Designing a nanobody against a Trichomonas vaginalis KilA-N domain-containing protein

Target sequence: MLDEIHRQEREELENKLEAKDKSIQKRIPRSVPKGKEKNYKYMIYTEEMENEEDKDMVMLHLVRRNNKSFYDLAKIYKSDRNWFYRENLPISMTPNEDVKQIVQDTLPQTHYDIKGCTILTFKEDLPLLKEKITEYFDNFKQVE

Starting nanobody (both chains are numbered sequentially): EVQLVESGGGLVQAGGSLRLSCVASGITISDAYLAWYRQPPGNERDWVATIYGDKTRYADSVKGRFTVSRDNAKNTLYLQMNSLEPEDTATYYCWDFNRNIWGQGTLVTVSS

Modelled complex:
Amino acid sequence: MLDEIHRQEREELENKLEAKDKSIQKRIPRSVPKGKEKNYKYMIYTEEMENEEDKDMVMLHLVRRNNKSFYDLAKIYKSDRNWFYRENLPISMTPNEDVKQIVQDTLPQTHYDIKGCTILTFKEDLPLLKEKITEYFDNFKQVE
Amino acid sequence: EVQLVESGGGLVQAGGSLRLSCVASGITISDAYLAWYRQPPGNERDWVATIYGDKTRYADSVKGRFTVSRDNAKNTLYLQMNSLEPEDTATYYCWDFNRNIWGQGTLVTVSS
């Protein structure tokens, strides 16, 4: 129950931020170009487990950033930790929640643990997850 | 540049044996988290076996029949496949977790 409330609050906050960004764009006296709707970058990056016993597992970190705030992730983006990356994403996408749902739909419950924007899973499950996540993002482009 | 190259696939009769090789360049396999996957025709890529350090793990469908190993001097990963079944027919790939690099694959066909 509390986790559901926090999830709803986080989702509501994200929607408010998107609405505020659209409101700022409407103050521009000219028409809002369709291209400004694709200002977001999305990355899933890896973190190795510290304990040798856990080396068959990996942490996935889900991050959505606009072009300006993505600069802080440049080092990770250029490294082997960059597991999945897309850019020019529309404001209307909810990639973190959709990726979490893909994990839950794809893997047995014993294969993952999801906390906030972090997913603990097995390394051997990564290729299947990447295939499913790639399909999701590719299908989103097709709707355009 | 990191590269993985599989070899050793072919046509084999059910009950037979085959050894696959994956030669690595640009990485040292002794410290790598390495795995074999297979993709049956028209299906998704399935995990087969993993080796990391001196630890190995196997999918239930291949336990007791397949053995993963490596030769650090040759920088080569192996998959020994025994008691092959038609369901083992697939393209076999080696995978390096740290760099997310795949080989091009080697086809294994098991005839009944």
């Amino acid at each position: 129950m509390l986790d559901e409330i926090h999830r709803q609050e986080r989702e509501e906050l994200e929607n408010k931020l998107e609405a505020k960004d659209k409101s700022i764009q409407k103050r521009i006296p000219r028409s809002v170009p369709k291209g400004k709707e694709k200002n977001y970058k999305y990355m899933i990056y890896t973190e190795e487990m510290e304990n040798e016993e856990d080396k068959d597992m990996v942490m996935l970190h889900l991050v959505r950033r606009n072009n300006k705030s993505f600069y802080d992730l440049a080092k990770i983006y250029k490294s082997d930790r960059n597991w999945f990356y897309r850019e020019n994403l529309p404001i209307s996408m909810t990639p973190n929640e959709d990726v979490k749902q893909i994990v839950q739909d794809t893997l047995p419950q014993t294969h993952y643990d999801i906390k906030g924007c972090t997913i603990l899973t097995f390394k051997e499950d990564l290729p299947l997850l990447k295939e499913k996540i790639t399909e999701y993002f590719d299908n989103f482009k097709q709707v355009e | 540049e990191v590269q993985l190259v599989e070899s050793g696939g072919g046509l084999v009769q059910a009950g037979g044996s085959l050894r696959l090789s994956c030669v690595a360049s640009g990485i040292t396999i002794s410290d790598a988290y390495l795995a074999w996957y297979r993709q049956p025709p028209g299906n998704e890529r399935d995990w087969v076996a993993t080796i990391y350090g001196d630890k190995t793990r196997y999918a239930d469908s291949v336990k007791g029949r397949f053995t993963v190993s490596r030769d650090n001097a040759k920088n080569t990963l192996y998959l020994q496949m025994n008691s092959l079944e038609p369901e083992d027919t697939a393209t076999y790939y080696c995978w390096d977790f740290n760099r997310n690099i795949w080989g091009q694959g080697t086809l294994v066909t098991v005839s009944s």

All structures and changes in binding here are computed, not measured.

1. Are the binder edits Tyr33→Gln, Lys55→Gly, Arg57→Lys and Phe97→His together likely to hurt the interaction? Prediction: yes, they likely hurt it, and the starting design stays. The binder settles into a different pose. Position 33 (CDR1) leaves target Asp56 and Lys123 for Asn82 and Tyr85, while 97 (CDR3) leaves target Val58, Lys123 and Leu126 for Asn82, Trp83 and Lys130. In CDR2, 57 trades salt bridges with target Asp56 and Glu124 for a hydrogen bond to the Lys78 backbone, and 55 loses its faint contacts.

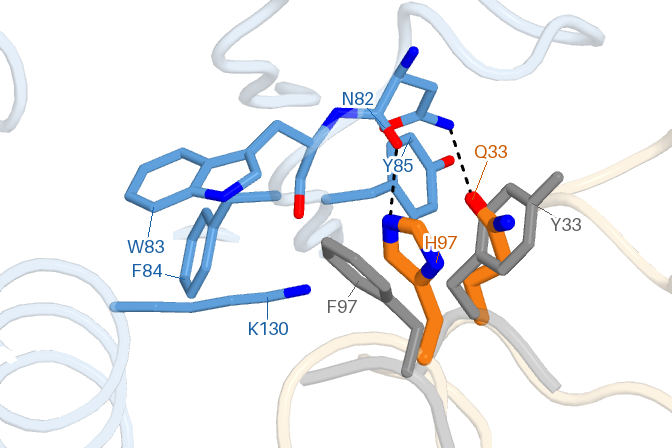
Phe97→His and Tyr33→Gln near target Asn82, Trp83 and Tyr85, with old side chains gray, new ones orange and target residues blue. In every panel, a dashed line is a polar contact in that particular model; the discussion ignores those that don't recur across predictions.

2. Is binding gained or reduced with Phe97→Tyr? Prediction: gained, making this the best design so far. The ring still rests against target Lys123 and Leu126, gives up Val58, and now hydrogen-bonds to Glu48 in a target loop. The added hydroxyl probably anchors CDR3 by giving that carboxylate a partner.

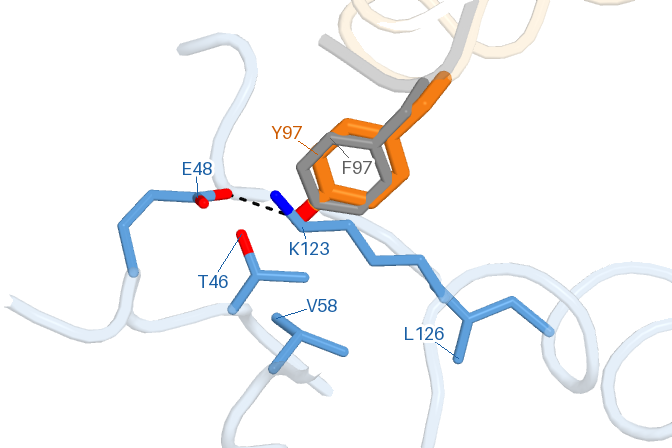
Phe97→Tyr with target Glu48, Val58, Lys123 and Leu126.

3. Could Asn100→Asp give the binder a tighter hold? Prediction: no, a far looser hold, so the edit is dropped. Binder Asn100, in CDR3, only grazes target Lys130. An acid would seem to suit that lysine, yet the variant has no reliable pose, which the contacts do not explain.

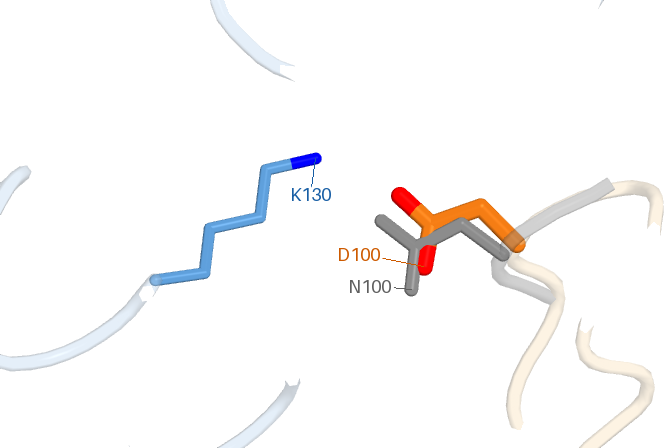
Asn100→Asp beside target Lys130.

4. Do Tyr52→Asp, Lys55→Arg, Tyr97→Val and Arg99→Tyr together compromise recognition of the target? Prediction: yes, severely, and none is kept. No dependable complex emerges. The set removes the binder's CDR2 ring lying against target Lys55 and its tyrosine bonded to target Glu48. Those losses may matter more than the edits at 55 and 99, which hardly meet the target.

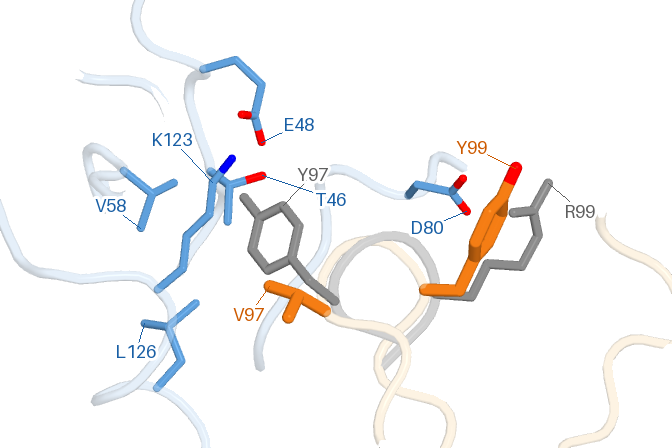
Tyr97→Val and Arg99→Tyr with target Glu48, Asp80, Lys123 and Leu126.

5. Is the Tyr33→Arg version a better binder than the best design so far? Prediction: no, it is a much poorer one, and is discarded. Binder Tyr33 lies against target Asp56 and Lys123 and hydrogen-bonds to Glu124. With arginine the placement becomes uncertain, perhaps because a flexible positive chain replaces a ring beside that lysine.

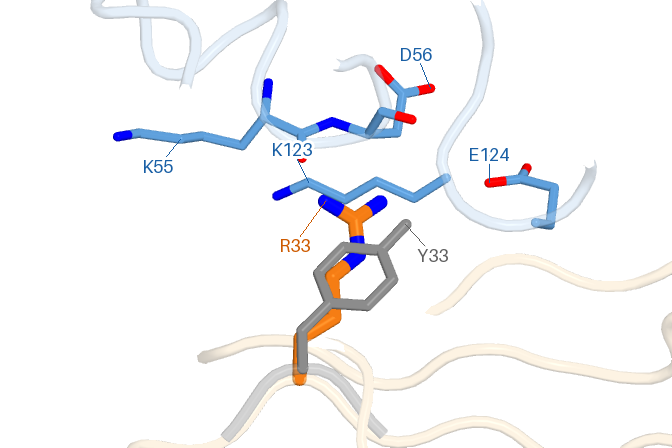
Tyr33→Arg with target Asp56, Lys123 and Glu124.

6. Does combining Lys55→Phe, Arg57→Ala, Tyr97→Phe and Asn98→Asp help or hurt? Prediction: it hurts greatly, and the set is rejected. No convincing pose remains. Alanine cannot make binder Arg57's salt bridges to target Asp56 and Glu124, and phenylalanine cannot hydrogen-bond to target Glu48. Either loss could contribute; binder positions 55 and 98 had only marginal contacts.

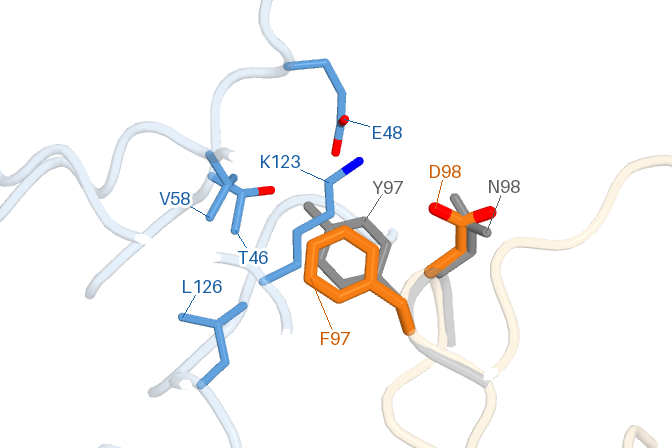
Tyr97→Phe and Asn98→Asp with target Glu48, Lys123 and Leu126.

7. Are Tyr33→Arg, Lys55→Arg, Arg57→Glu and Asn98→Asp likely to harm the interaction? Prediction: yes, badly, so none carries forward. The binder finds no settled position. Arg33 was already unfavorable alone, and Glu57 puts a negative charge where arginine paired with target Asp56 and Glu124, plausibly adding repulsion.

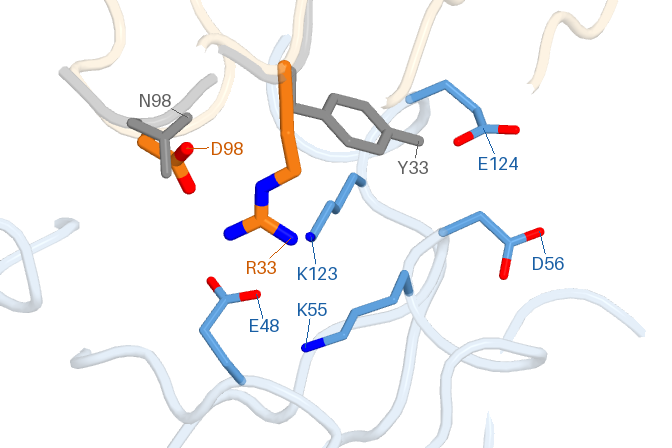
Tyr33→Arg and Asn98→Asp with target Glu48, Asp56, Lys123 and Glu124.

8. Is binding gained or reduced with Ala32→Asn, Tyr33→Leu, Tyr52→Arg and Tyr97→Phe? Prediction: sharply reduced, and the best design so far stands. The complex cannot be modelled with confidence. Binder Ala32, in CDR1, had no lasting contact, but the other edits remove two rings and the hydroxyl that reaches target Glu48. Their separate effects are unknown here.

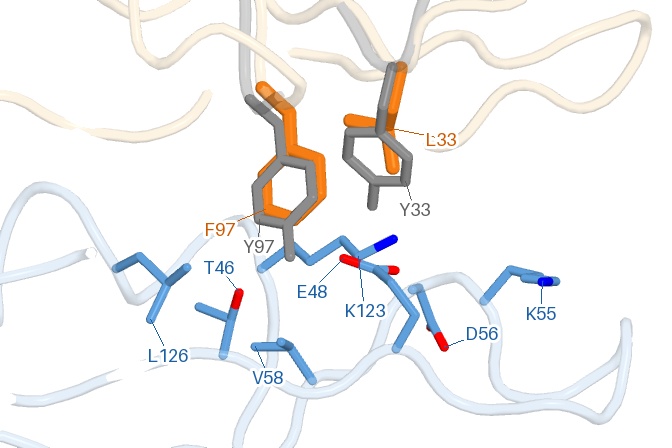
Tyr97→Phe and Tyr33→Leu with target Glu48, Asp56, Lys123 and Leu126.

9. Could Tyr33→Phe, Tyr52→Arg, Lys55→Arg and Asn100→Asp tighten the binder's hold? Prediction: yes, a tighter hold, and all four enter the best design so far. Phe33 stays against target Asp56 and Lys123 but loses the hydrogen bond to Glu124. Arg52 keeps the contact with target Lys55 and adds salt bridges to Glu52 and Asp56, plus a hydrogen bond to the Glu52 backbone. Binder Arg55 still only brushes target Glu52, and framework Glu44 comes near the like-charged target Glu131. Asp100, harmful alone in step 3, now forms a salt bridge with target Lys130, so its effect apparently depends on context. Charge pairing may explain the gain, but no single edit can be credited.

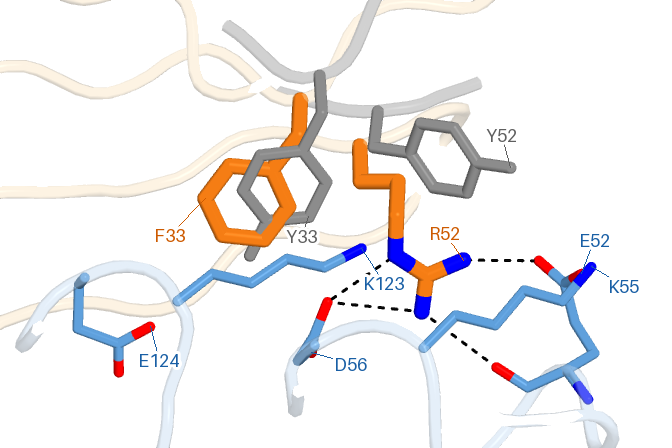
Tyr33→Phe and Tyr52→Arg with target Glu52, Lys55, Asp56 and Lys123.

10. Does Trp95→Val compromise recognition? Prediction: yes, heavily, so tryptophan stays. This CDR3 residue covers Lys123 and Pro127 on a target helix. Valine yields no trustworthy pose, probably because it is too small to span that surface.

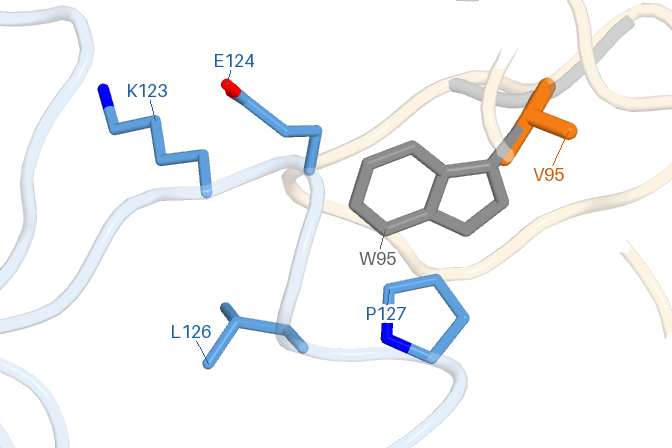
Trp95→Val with target Lys123 and Pro127.

11. Does the Tyr97→Asn version bind better than the best design so far? Prediction: no, far more poorly, and it is set aside. No clear binding mode survives. Asparagine can hydrogen-bond, but is likely too short to reach target Glu48 while covering Lys123 and Leu126 as tyrosine does.

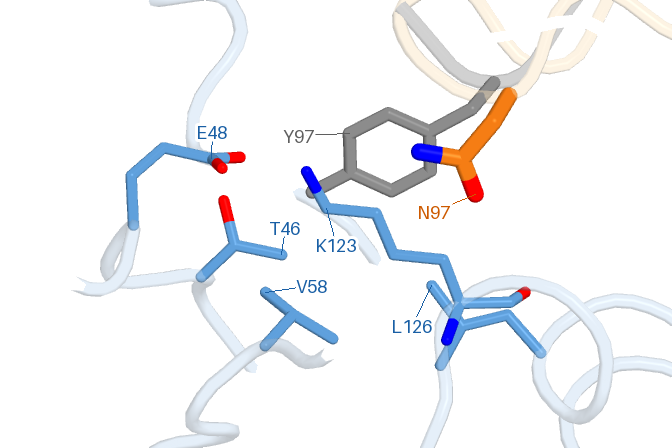
Tyr97→Asn with target Glu48, Lys123 and Leu126.

12. Does Phe33→Ile help or hurt? Prediction: it hurts, and phenylalanine is retained. Isoleucine keeps the contact with target Lys123 but loses Asp56. Binder Glu44 also moves away from target Glu131, without rescuing the design. A branched chain seems to bridge this spot less well than a flat ring.

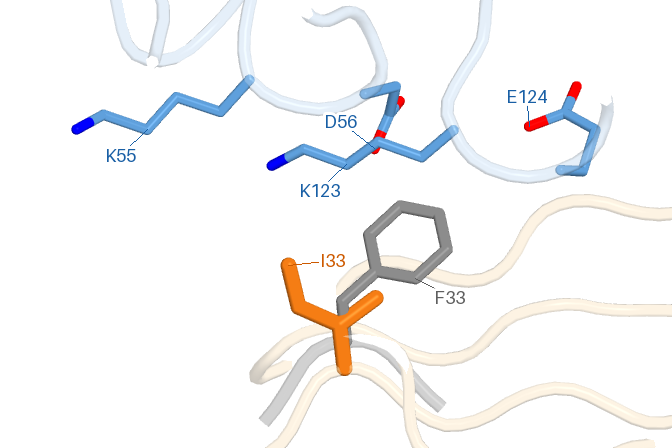
Phe33→Ile with target Asp56 and Lys123.

13. Is Phe33→His likely to hurt the interaction? Prediction: yes, greatly, so it is not adopted. Like isoleucine, histidine touches target Lys123 but misses Asp56, and the Glu44 repulsion eases. The contacts do not explain the larger penalty, though the smaller, more polar ring may be a poorer partner for the lysine's hydrocarbon stem.

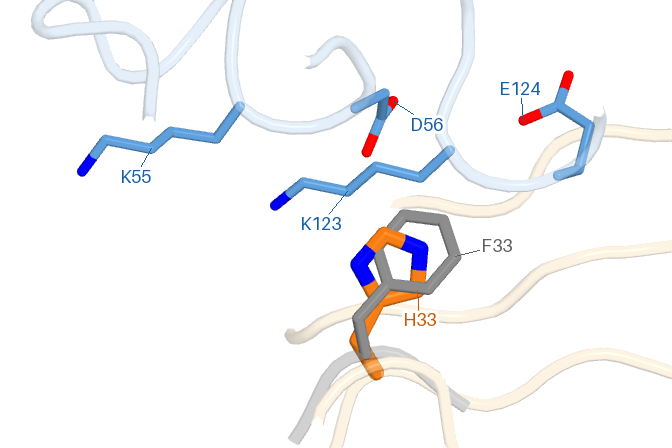
Phe33→His with target Asp56 and Lys123.

14. Is binding gained or reduced with Tyr97→Lys? Prediction: much reduced, and tyrosine remains. The model cannot place this variant reliably. Lysine could in principle pair with target Glu48, but it offers Leu126 no ring and brings positive charge near Lys123, either of which may be costly.

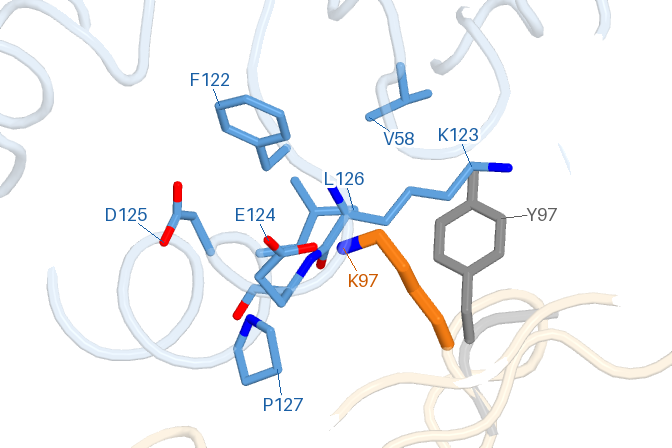
Tyr97→Lys with target Val58, Lys123 and Leu126.

15. Could Arg52→Glu give a tighter hold? Prediction: no, a looser one, so arginine is kept. The salt bridges to target Glu52 and Asp56 vanish, leaving glancing contacts with Lys55, Asp56 and Lys123. Binder Arg55 takes over the hydrogen bond to the target's Glu52 backbone, which may soften the loss. This acidic patch appears to prefer a positive partner.

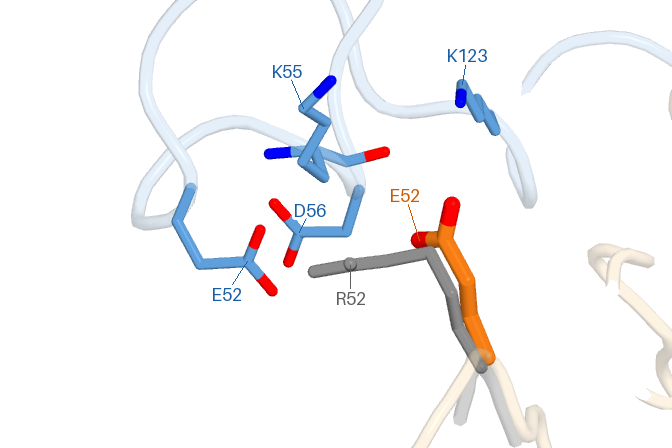
Arg52→Glu with target Glu52, Lys55 and Asp56.

16. Does Asp100→Arg compromise recognition? Prediction: yes, drastically, and the edit is rejected. The salt bridge to target Lys130 is forfeited and no credible pose is found. Two facing positive charges are a plausible cause.

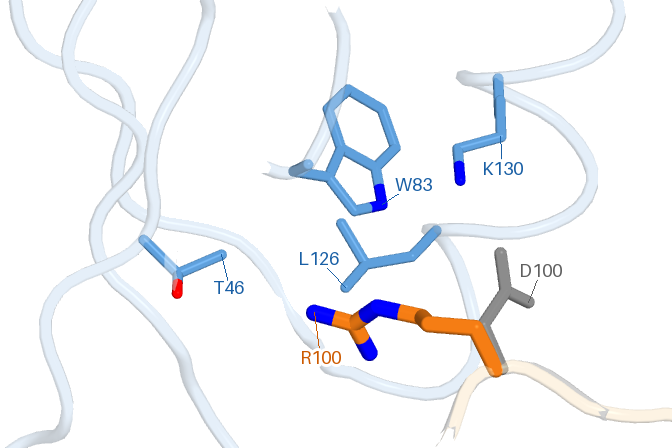
Asp100→Arg with target Trp83, Leu126 and Lys130.

17. Is the Arg55→Tyr version a better binder than the best design so far? Prediction: no, it is far poorer, and arginine stays. Binder Arg55 only skims target Glu52, whereas tyrosine lies against target Lys55. The contacts do not account for so large a drop, although losing positive charge near an acidic patch may contribute.

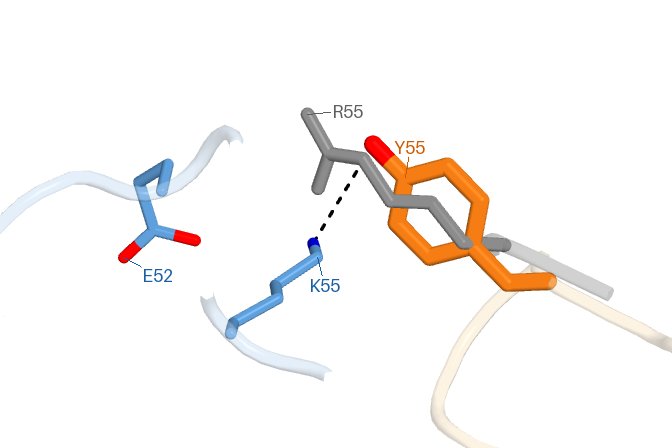
Arg55→Tyr with target Glu52 and Lys55.

18. Does Tyr97→Phe help or hurt? Prediction: it hurts badly, and tyrosine is kept. The ring still meets target Lys123 and Leu126, but the hydrogen bond to Glu48 is gone. Together with step 2, this points to the hydroxyl as an important anchor.

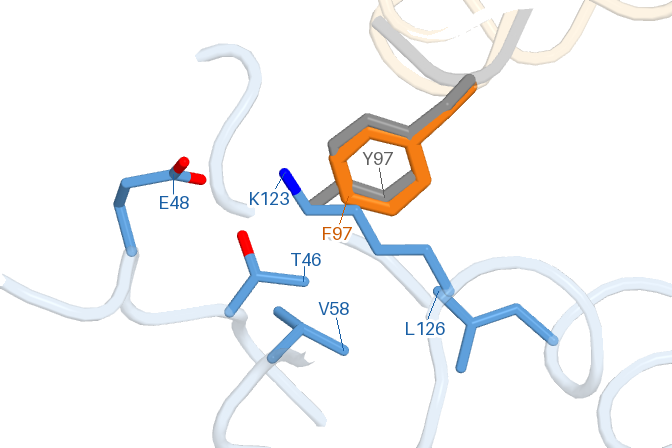
Tyr97→Phe with target Glu48, Lys123 and Leu126.

The best design overall comes from step 9 and carries Tyr33→Phe, Tyr52→Arg, Lys55→Arg, Phe97→Tyr and Asn100→Asp. It is predicted to bind far better than the start, with a confidently modelled interface.

Final sequence: EVQLVESGGGLVQAGGSLRLSCVASGITISDAFLAWYRQPPGNERDWVATIRGDRTRYADSVKGRFTVSRDNAKNTLYLQMNSLEPEDTATYYCWDYNRDIWGQGTLVTVSS

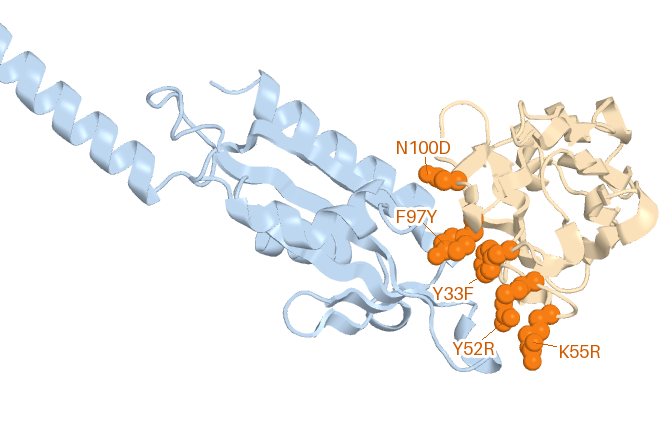
The whole final complex, with the target pale blue, the binder pale orange and side chains that differ from the start as orange spheres.

The predictions favor an aromatic core against the target's Lys123, Leu126 and Pro127: a six-membered ring at binder position 33, tryptophan at 95, and tyrosine at 97, whose hydroxyl reaches target Glu48. Framework Tyr37, Trp47 and Trp102 extend that core over target Glu124 and Pro127, though none was varied.

Around it, they favor complementary charges: binder Arg52 for target Glu52 and Asp56, Arg57 for target Glu124, and Arg55 nearby. Binder Asp100 suits target Lys130, but only alongside the other edits of step 9. The models argue against shrinking the core rings, putting positive charge at 33 or 97, removing the Tyr97 hydroxyl, placing tyrosine at 55, or reversing the charge at 52 or 100.